# Nanobody substitutions against a bacterial Bro-N domain-containing protein

Target, a bacterial Bro-N domain-containing protein: MSNDIKLFEGNQIRSSWDNEKEEWYFSIVDIIGVLTDSKDSGAYWRKLKQRLKEEGSEVVTFCHVLKLKSPKDGKMYKTDVAS

Starting nanobody (both chains numbered sequentially): QVQLVESGGGLVQAGGSLRLSCAASGRTLNNYLVGWFRQAPGKEREIVGAILFSLGIPYYADSVRGRVTISRDYAQNTVYLQMNSLKPEDTAVYYCAAPRMRPGGLSLGAESFDYWGQGTQVTVSS

Computed backbone of the complex, before any changes:
């Protein structure tokens, strides 16, 4: 119970349901923020993404770009997501 | 459905290092948060860390931060726990675990993990 509270305190992982694939997709930078306590989740993701591409990882097949609402200003922005 | 088998445990001197493996079969660990837990004699099972298997993003409990590294081999469907600077207090049975698939939530409590390995004993002597 205490781990659940710490991980989700004040943090939300944005999600989107894809009707065609019938799968949930989750914001990668939000996941990074919850798991790593990174000060700059975007920078963390950019470095990780580049490393995965250089290694020829098929993990990128789980990643898409969707427009998700920003909690800061309420506008929709292109956001990397994974299922 | 998924079977988890830990290996790599044993007896090691204090200050030493040990690498544990968790091999999964029956189902890919893709999109699973795979956790490492430990249980010392007379104590409750506690989380050591976890890794989001697909992206390789790790989480570490404060009690072990800086002394452990969790990684995975995507092609081998395997997760690793590298432990360094081992202390007698690290003596425990170590388990890997995976949750049921479910949308929406991310939880690190032991009650949220449904698939468990048999465990591997790690003993750190002084």
């Amino acid at each position: 119970m205490s781990n659940d509270i710490k991980l989700f305190e004040g943090n939300q992982i944005r999600s989107s349901w894809d009707n065609e694939k019938e799968e949930w997709y989750f914001s990668i930078v939000d996941i990074i923020g919850v798991l790593t306590d990174s000060k700059d989740s975007g920078a963390y993701w950019r470095k990780l993404k580049q490393r995965l591409k250089e290694e020829g990882s098929e993990v990128v097949t789980f990643c898409h770009v969707l427009k998700l609402k920003s909690p800061k200003d309420g506008k929709m922005y292109k956001t990397d997501v994974a299922s | 459905q998924v079977q988890l088998v830990e290996s790599g445990g044993g007896l090691v001197q204090a200050g030493g290092s040990l690498r544990l493996s968790c091999a999964a079969s029956g189902r890919t660990l893709n999109n699973y948060l795979v956790g490492w837990f430990r249980q010392a004699p007379g104590k409750e099972r506690e989380i050591v860390g976890a890794i989001l298997f697909s992206l390789g993003i790790p989480y570490y409990a404060d009690s072990v931060r800086g002394r452990v590294t969790i990684s995975r081999d995507y092609a081998q469907n395997t997760v690793y726990l590298q432990m360094n600077s081992l202390k007698p207090e690290d003596t425990a049975v170590y388990y890997c675990a995976a949750p049921r698939m479910r949308p929406g939530g991310l939880s690190l409590g032991a009650e949220s993990f449904d698939y468990w390995g048999q465990g591997t004993q790690v003993t750190v002597s002084s």

All structures and binding effects here were computed rather than measured.

## Pro58Arg + Leu108Glu

Per the model, Pro58Arg + Leu108Glu probably impaired recognition of the target relative to the starting design. The substitutions put charges into CDR2 and CDR3, but neither design had a reliable pose, so contacts could not explain the decline. The starting design was kept.

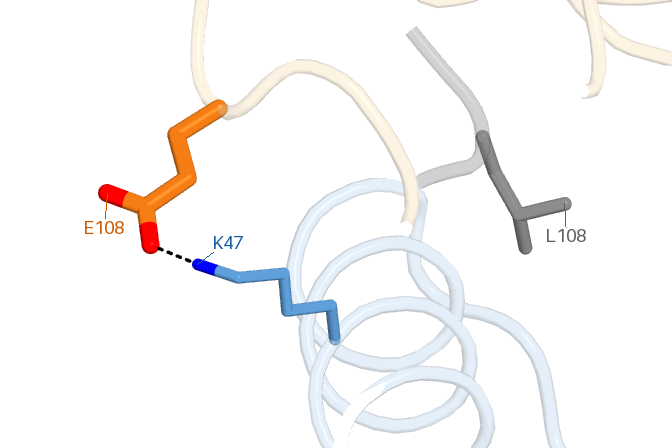
Leu108Glu near target Lys47, with the old binder laid onto the new pose; close-ups show old side chains in gray, new ones in orange and target residues in blue. Only one of the repeated predictions is pictured each time, with dashes for its possible hydrogen bonds; the text goes by what most predictions agree on, which may be fewer bonds.

## Leu108Val

The predicted effect of Leu108Val was stronger binding. A credible pose emerged, with this CDR3 residue forming a backbone-to-backbone hydrogen bond to target Ile5. Valine favors an extended backbone, which may have helped the pairing. This mutant became the best design so far.

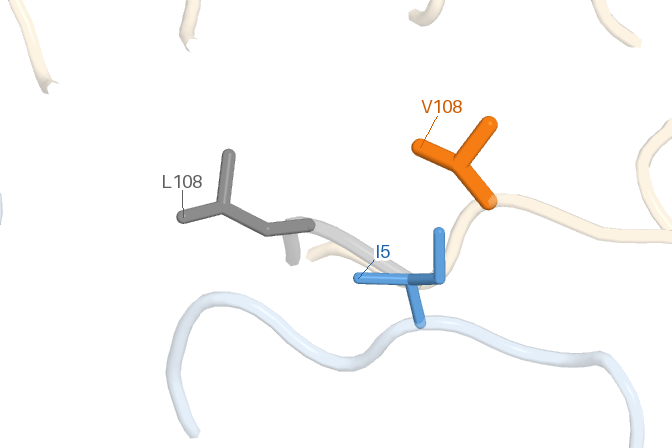
Leu108Val beside target Ile5, with the old binder laid onto the new pose.

## Pro99Thr + Val108Leu

CDR3 next received Pro99Thr + Val108Leu, and the predicted outcome was an improvement. The restored Leu108 kept the backbone bond and added nonpolar packing against target Ile5 and Leu7. Neither proline nor threonine at position 99 made persistent contact with the target. Yet Thr99 was now the only difference from the starting design, suggesting that it helped indirectly, perhaps by freeing the loop from proline's constraint. Both substitutions were carried forward.

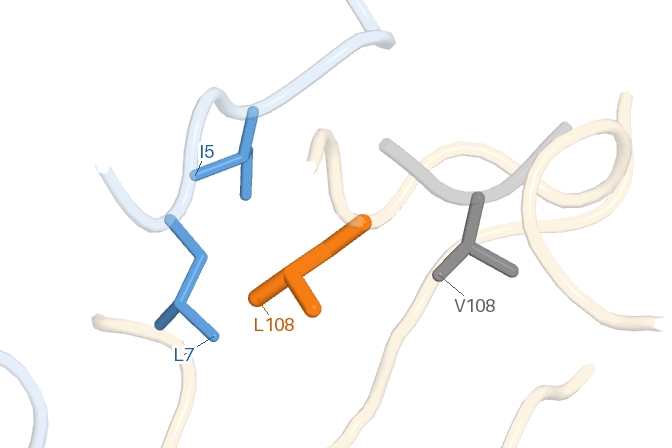
Val108Leu with target Ile5 and Leu7.

## Met101Glu + Leu108Arg

Carrying Met101Glu + Leu108Arg, the binder was predicted to bind far more weakly than the best design so far. Met101 in CDR3 had rested against target Phe8, Ile13 and Phe26, and Leu108 against target Ile5 and Leu7. The mutant had no dependable pose. Burying charges on these nonpolar surfaces was probably costly, though neither substitution could be blamed alone. Both were dropped.

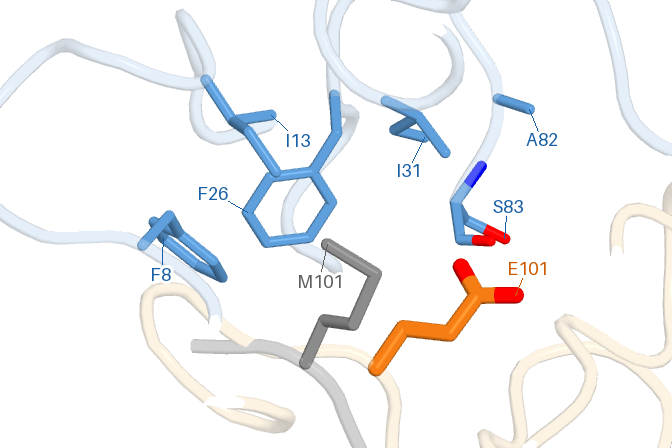
Met101Glu laid onto the earlier design's pose, near target Phe8, Ile13 and Phe26.

## Tyr59Asp

Against the target, the Tyr59Asp mutant performed far worse in the prediction than the best design so far. This CDR2 position exchanged contact with target Leu35 for target Ile5 and Leu7, poor partners for a carboxylate. Binder Leu55 and Ile57 lost their packing on target Ile28 and Ile32, respectively, and framework Arg65 lost its salt bridge to target Asp37. New contacts, including a salt bridge from binder Arg72 to target Glu55, apparently did not compensate. Tyr59 stayed.

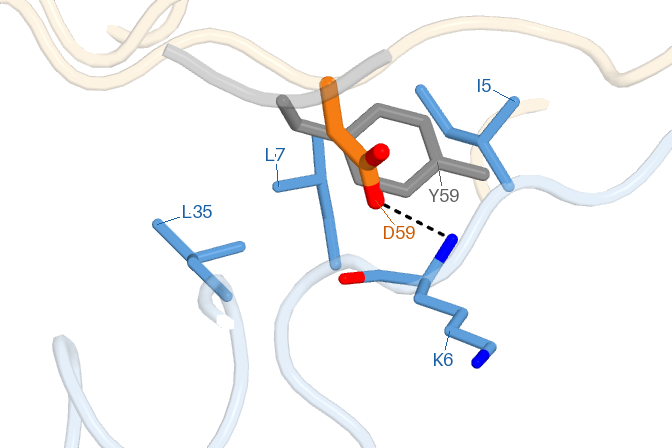
Tyr59Asp with target Ile5, Lys6, Leu7 and Leu35.

## Pro58Asn

According to the model, Pro58Asn probably left recognition intact. Both side chains only grazed target Leu35, Thr36 and Tyr44, so this CDR2 position seemed peripheral. Binder Met101 and Leu106 gained some packing, while Leu106 lost a backbone bond to target Phe8. The substitution was not adopted.

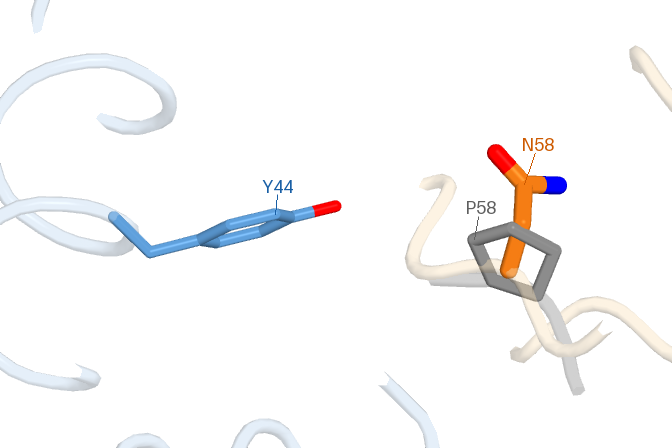
Pro58Asn near target Tyr44.

## Ile57Asn

The expected effect of Ile57Asn was much weaker binding. Ile57 in CDR2 had nestled against Ile32, Leu35 and Leu48 on the target's helices, and with asparagine no reliable pose remained. The two side chains are similar in size, so the likely problem was a polar amide in a hydrophobic site. Ile57 was retained.

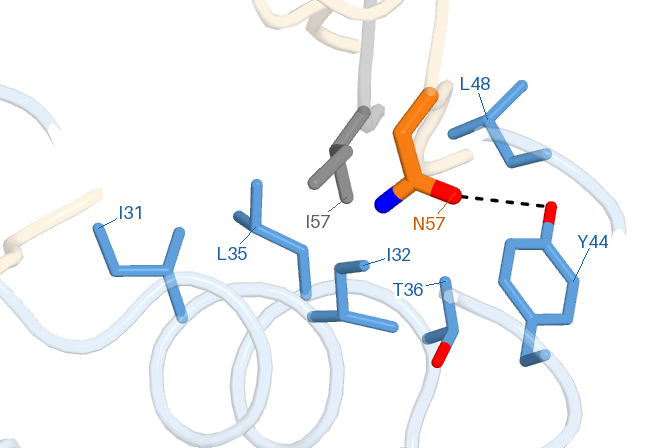
Ile57Asn with target Ile31, Ile32, Leu35 and Leu48.

## Leu55Phe + Leu106Trp

Two aromatic residues were introduced, Leu55Phe + Leu106Trp, and modelled binding declined. Phe55 in CDR2 kept leucine's contacts with target Ile28 and Trp45 and also reached target Val59, Cys63 and Ala82. Trp106 in CDR3 kept a backbone bond to target Leu7 but stopped packing against it, and its other backbone bond moved from target Phe8 to Glu9. The pose shifted, and binder Pro103 lost contact with target Phe26. The added bulk may have displaced the binder despite the new contacts, although the two effects were not separated. Both leucines stayed.

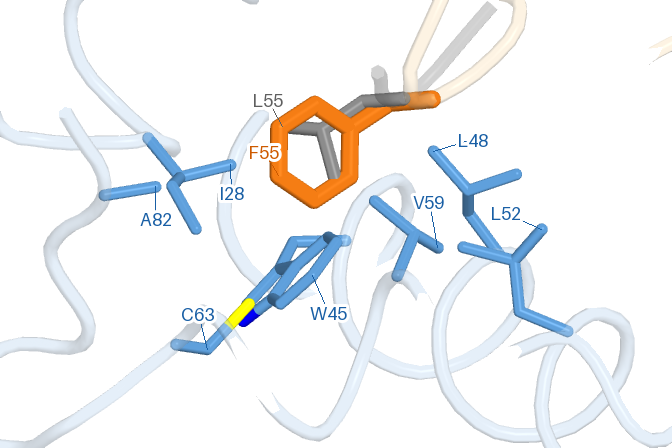
Leu55Phe with target Ile28, Trp45, Val59, Cys63 and Ala82.

## Pro58Thr

With Pro58Thr, the binder was essentially unchanged in predicted binding. Threonine brushed target Leu35 and Thr36 but no longer Tyr44. Binder Leu106 lost its hold on target Phe8, while binder Leu55, Met101 and Leu106 found other nonpolar contacts. Position 58 again seemed tolerant of small polar residues, and proline was kept.

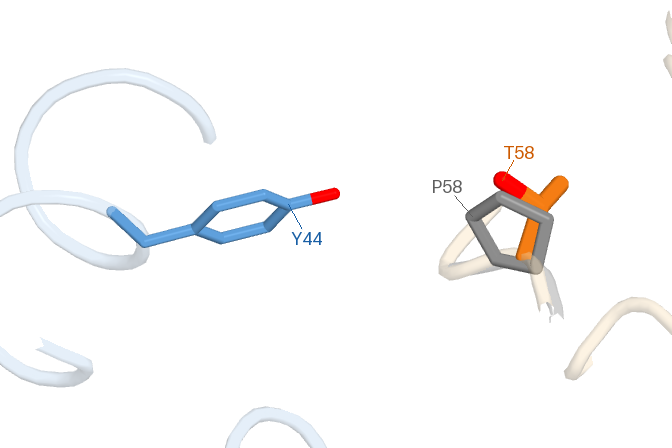
Pro58Thr near target Tyr44.

## Asn30Ile + Tyr59Asp

The Asn30Ile + Tyr59Asp mutant was computed to perform far worse than the best design so far. Ile30 in CDR1 extended asparagine's contact with target Phe62 to target Glu58 and Val59. Asp59 left target Leu35, lay against target Ile5 and hydrogen-bonded to the backbone of target Lys6. Binder Ile57 again lost target Ile32, and the Arg65 salt bridge broke. Tyr59Asp alone had done similar damage, so it was the likely cause, and the effect of Ile30 remained unknown. Neither was kept.

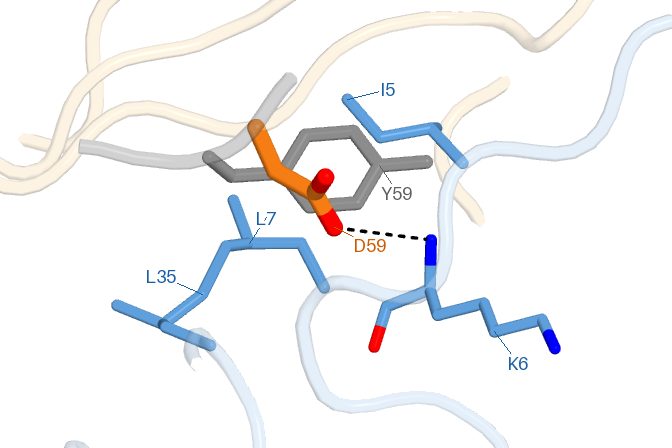
Tyr59Asp with target Ile5, Lys6, Leu7 and Leu35.

## Tyr59Ser + Ser107Asn

Per the model, Tyr59Ser + Ser107Asn probably preserved recognition. Ser59 stayed against target Leu35 and added a hydrogen bond to its backbone. In CDR3, Asn107 gave up serine's faint contacts with target Ile5, Lys6 and Leu7. The ring at position 59 thus seemed dispensable, suggesting that aspartate had suffered from its charge more than its small size. The best design so far was unchanged.

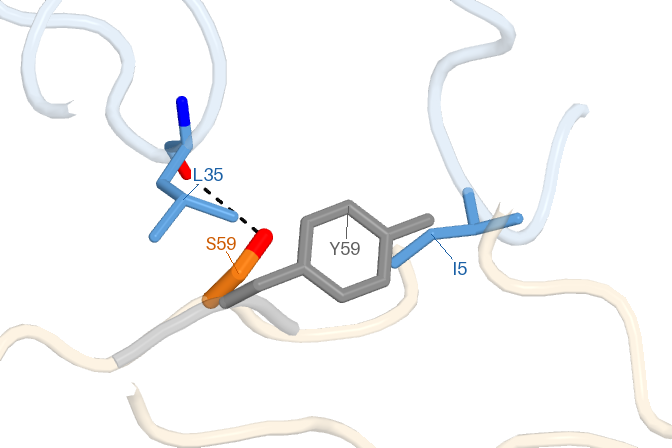
Tyr59Ser with target Ile5 and Leu35.

## Leu55Arg + Tyr59Ala

The predicted effect of Leu55Arg + Tyr59Ala was far weaker binding. Leu55 had lain against target Ile28 and Trp45, and Tyr59 against target Leu35, but the mutant could not be placed with confidence. Since position 59 had tolerated serine, a charged arginine in the nonpolar site was the main suspect. However, alanine lacks serine's hydroxyl and may have contributed. Both were discarded.

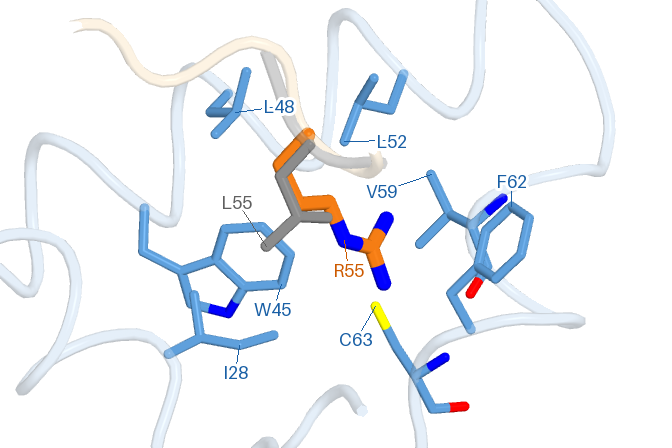
Leu55Arg laid onto the earlier design's pose, near target Ile28, Trp45 and Leu48.

## Leu33Ile + Leu52Val

The binder received Leu33Ile + Leu52Val, with no appreciable change in predicted binding. Ile33 in CDR1 lost a marginal contact with target Leu7. The shorter Val52 in CDR2 only skimmed target Ile31 and Leu35, whereas leucine had packed against Ile31. Binder Met101 gained contact with target Ile31 and binder Arg72 formed a salt bridge with target Glu55, possibly offsetting the loss. The pair was not carried forward.

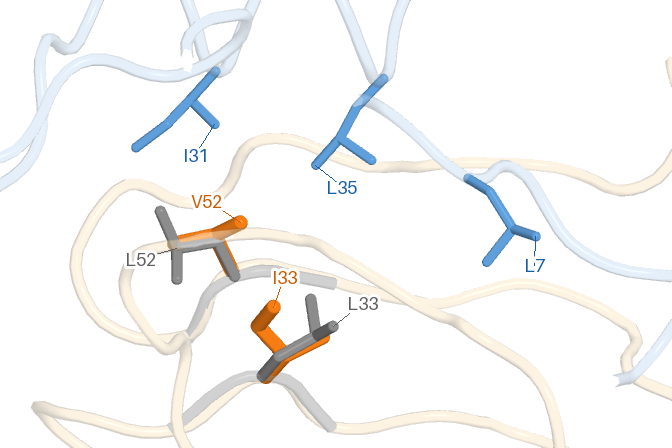
Leu52Val and Leu33Ile with target Leu7, Ile31 and Leu35.

## Tyr32Phe + Gly105Val

Carrying Tyr32Phe + Gly105Val, the binder was improved in predicted binding. Position 32 in CDR1 had no lasting target contact before or after, and Val105 in CDR3 lost glycine's glancing contacts with target Phe8 and Glu9. Elsewhere, binder Tyr59 gained packing on target Ile5 and binder Met101 on target Leu7, while Leu106 lost its backbone bond to target Phe8. Direct contacts at the substituted positions did not explain the gain. Altered loop shape or flexibility may have, but neither substitution was tested alone. This mutant became the best design so far.

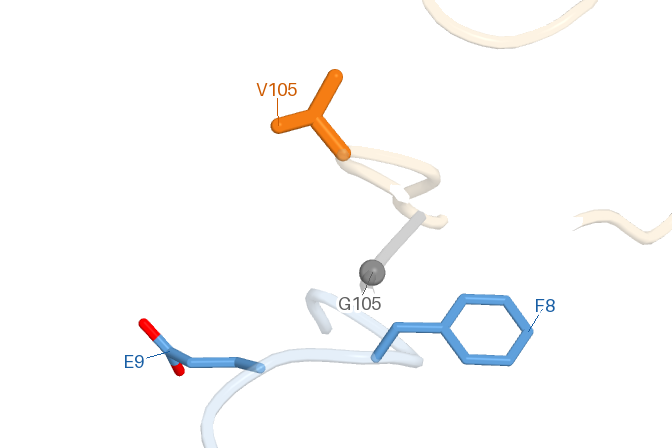
Gly105Val near target Phe8 and Glu9.

## Gly104Arg

Against the target, the Gly104Arg mutant was expected to perform worse than the best design so far. Glycine had lightly touched target Phe8, and arginine only grazed target Leu7 and Phe8. Its CDR3 neighbors rearranged: Met101 moved from target Leu7 to Phe8, Leu106 did the reverse, and Ser107 lost target Lys6. The loop may have needed glycine's flexibility or small size here, and Gly104 stayed.

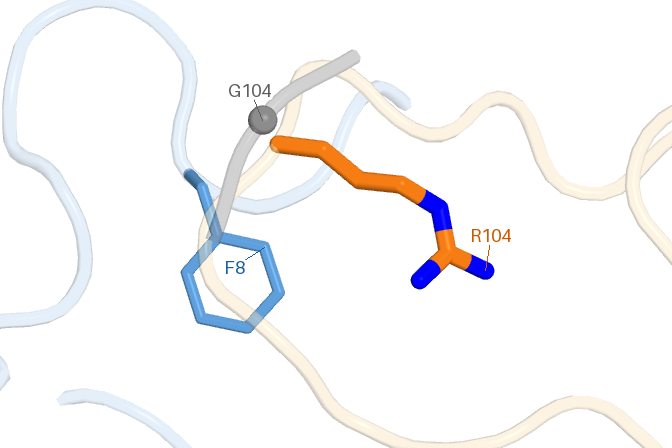
Gly104Arg near target Phe8.

## Arg102Val + Glu111Asp

In the model, Arg102Val + Glu111Asp probably left recognition much as it was. Both substitutions lay in CDR3. Val102, like arginine, made only slight contact with target Phe8, Trp24 and Phe26. The shorter Asp111 avoided glutamate's close approach to the like-charged target Asp4, and binder Pro103 gained packing on target Phe8. These changes brought no net benefit and were not adopted.

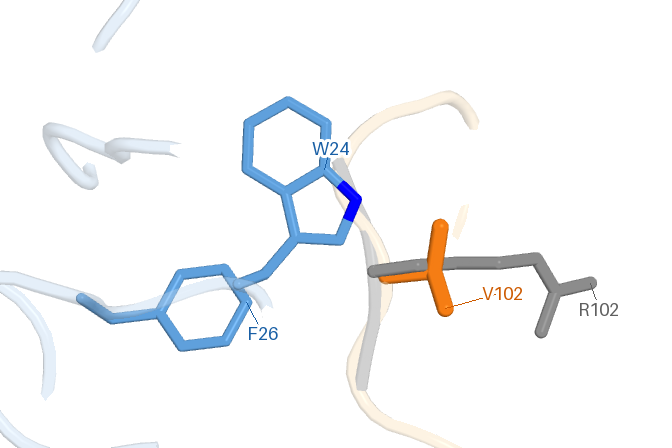
Arg102Val near target Trp24 and Phe26.

## The final design

The best design overall carried Tyr32Phe + Pro99Thr + Gly105Val. It had a confidently modelled interface and was predicted to bind far better than the starting design, although none of these three residues made steady target contact.

Final nanobody: QVQLVESGGGLVQAGGSLRLSCAASGRTLNNFLVGWFRQAPGKEREIVGAILFSLGIPYYADSVRGRVTISRDYAQNTVYLQMNSLKPEDTAVYYCAATRMRPGVLSLGAESFDYWGQGTQVTVSS

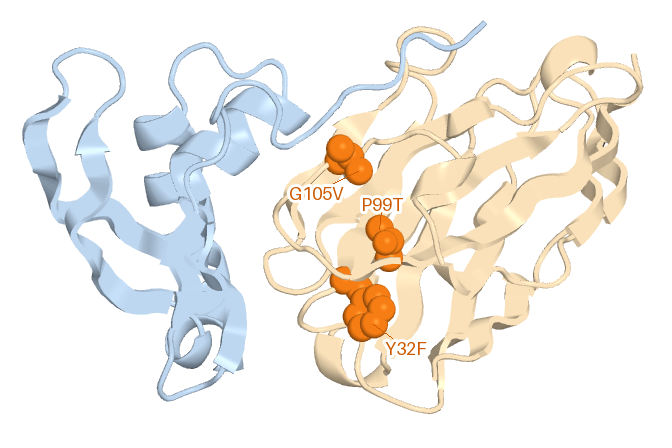
The final complex, with the target in pale blue, the binder in pale orange and side chains that differ from the start as orange spheres.

## What this target wants from a binder

The predictions favored nonpolar side chains on two target surfaces. On the helices, binder Leu52, Leu55 and Ile57 covered target Ile28, Ile31, Ile32, Leu35, Trp45 and Leu48. Binder Tyr59 spanned target Ile5 and Leu35, though a mutant with serine there did about as well. From the framework, Tyr74 packed against target Phe62 and Arg65 paired with target Asp37.

On the second surface, CDR3 Leu106 and Leu108 formed backbone bonds to target Leu7 and Ile5 and, with Ser107, packed along the target's Ile5 to Phe8 stretch. Binder Met101 and Pro103 covered target Leu7, Trp24 and Phe26. The model also preferred Thr99, Gly104 and the Phe32 and Val105 pair, possibly for their effects on loop shape.

The predictions argued against asparagine at binder position 57, aspartate at 59 and arginine at 104. Charges at 55, 101 and 108 and larger aromatics at 55 and 106 also fared poorly, though only in double mutants. Positions 33, 52, 58, 102, 107 and 111 tolerated the substitutions made in otherwise neutral mutants, but showed no gain.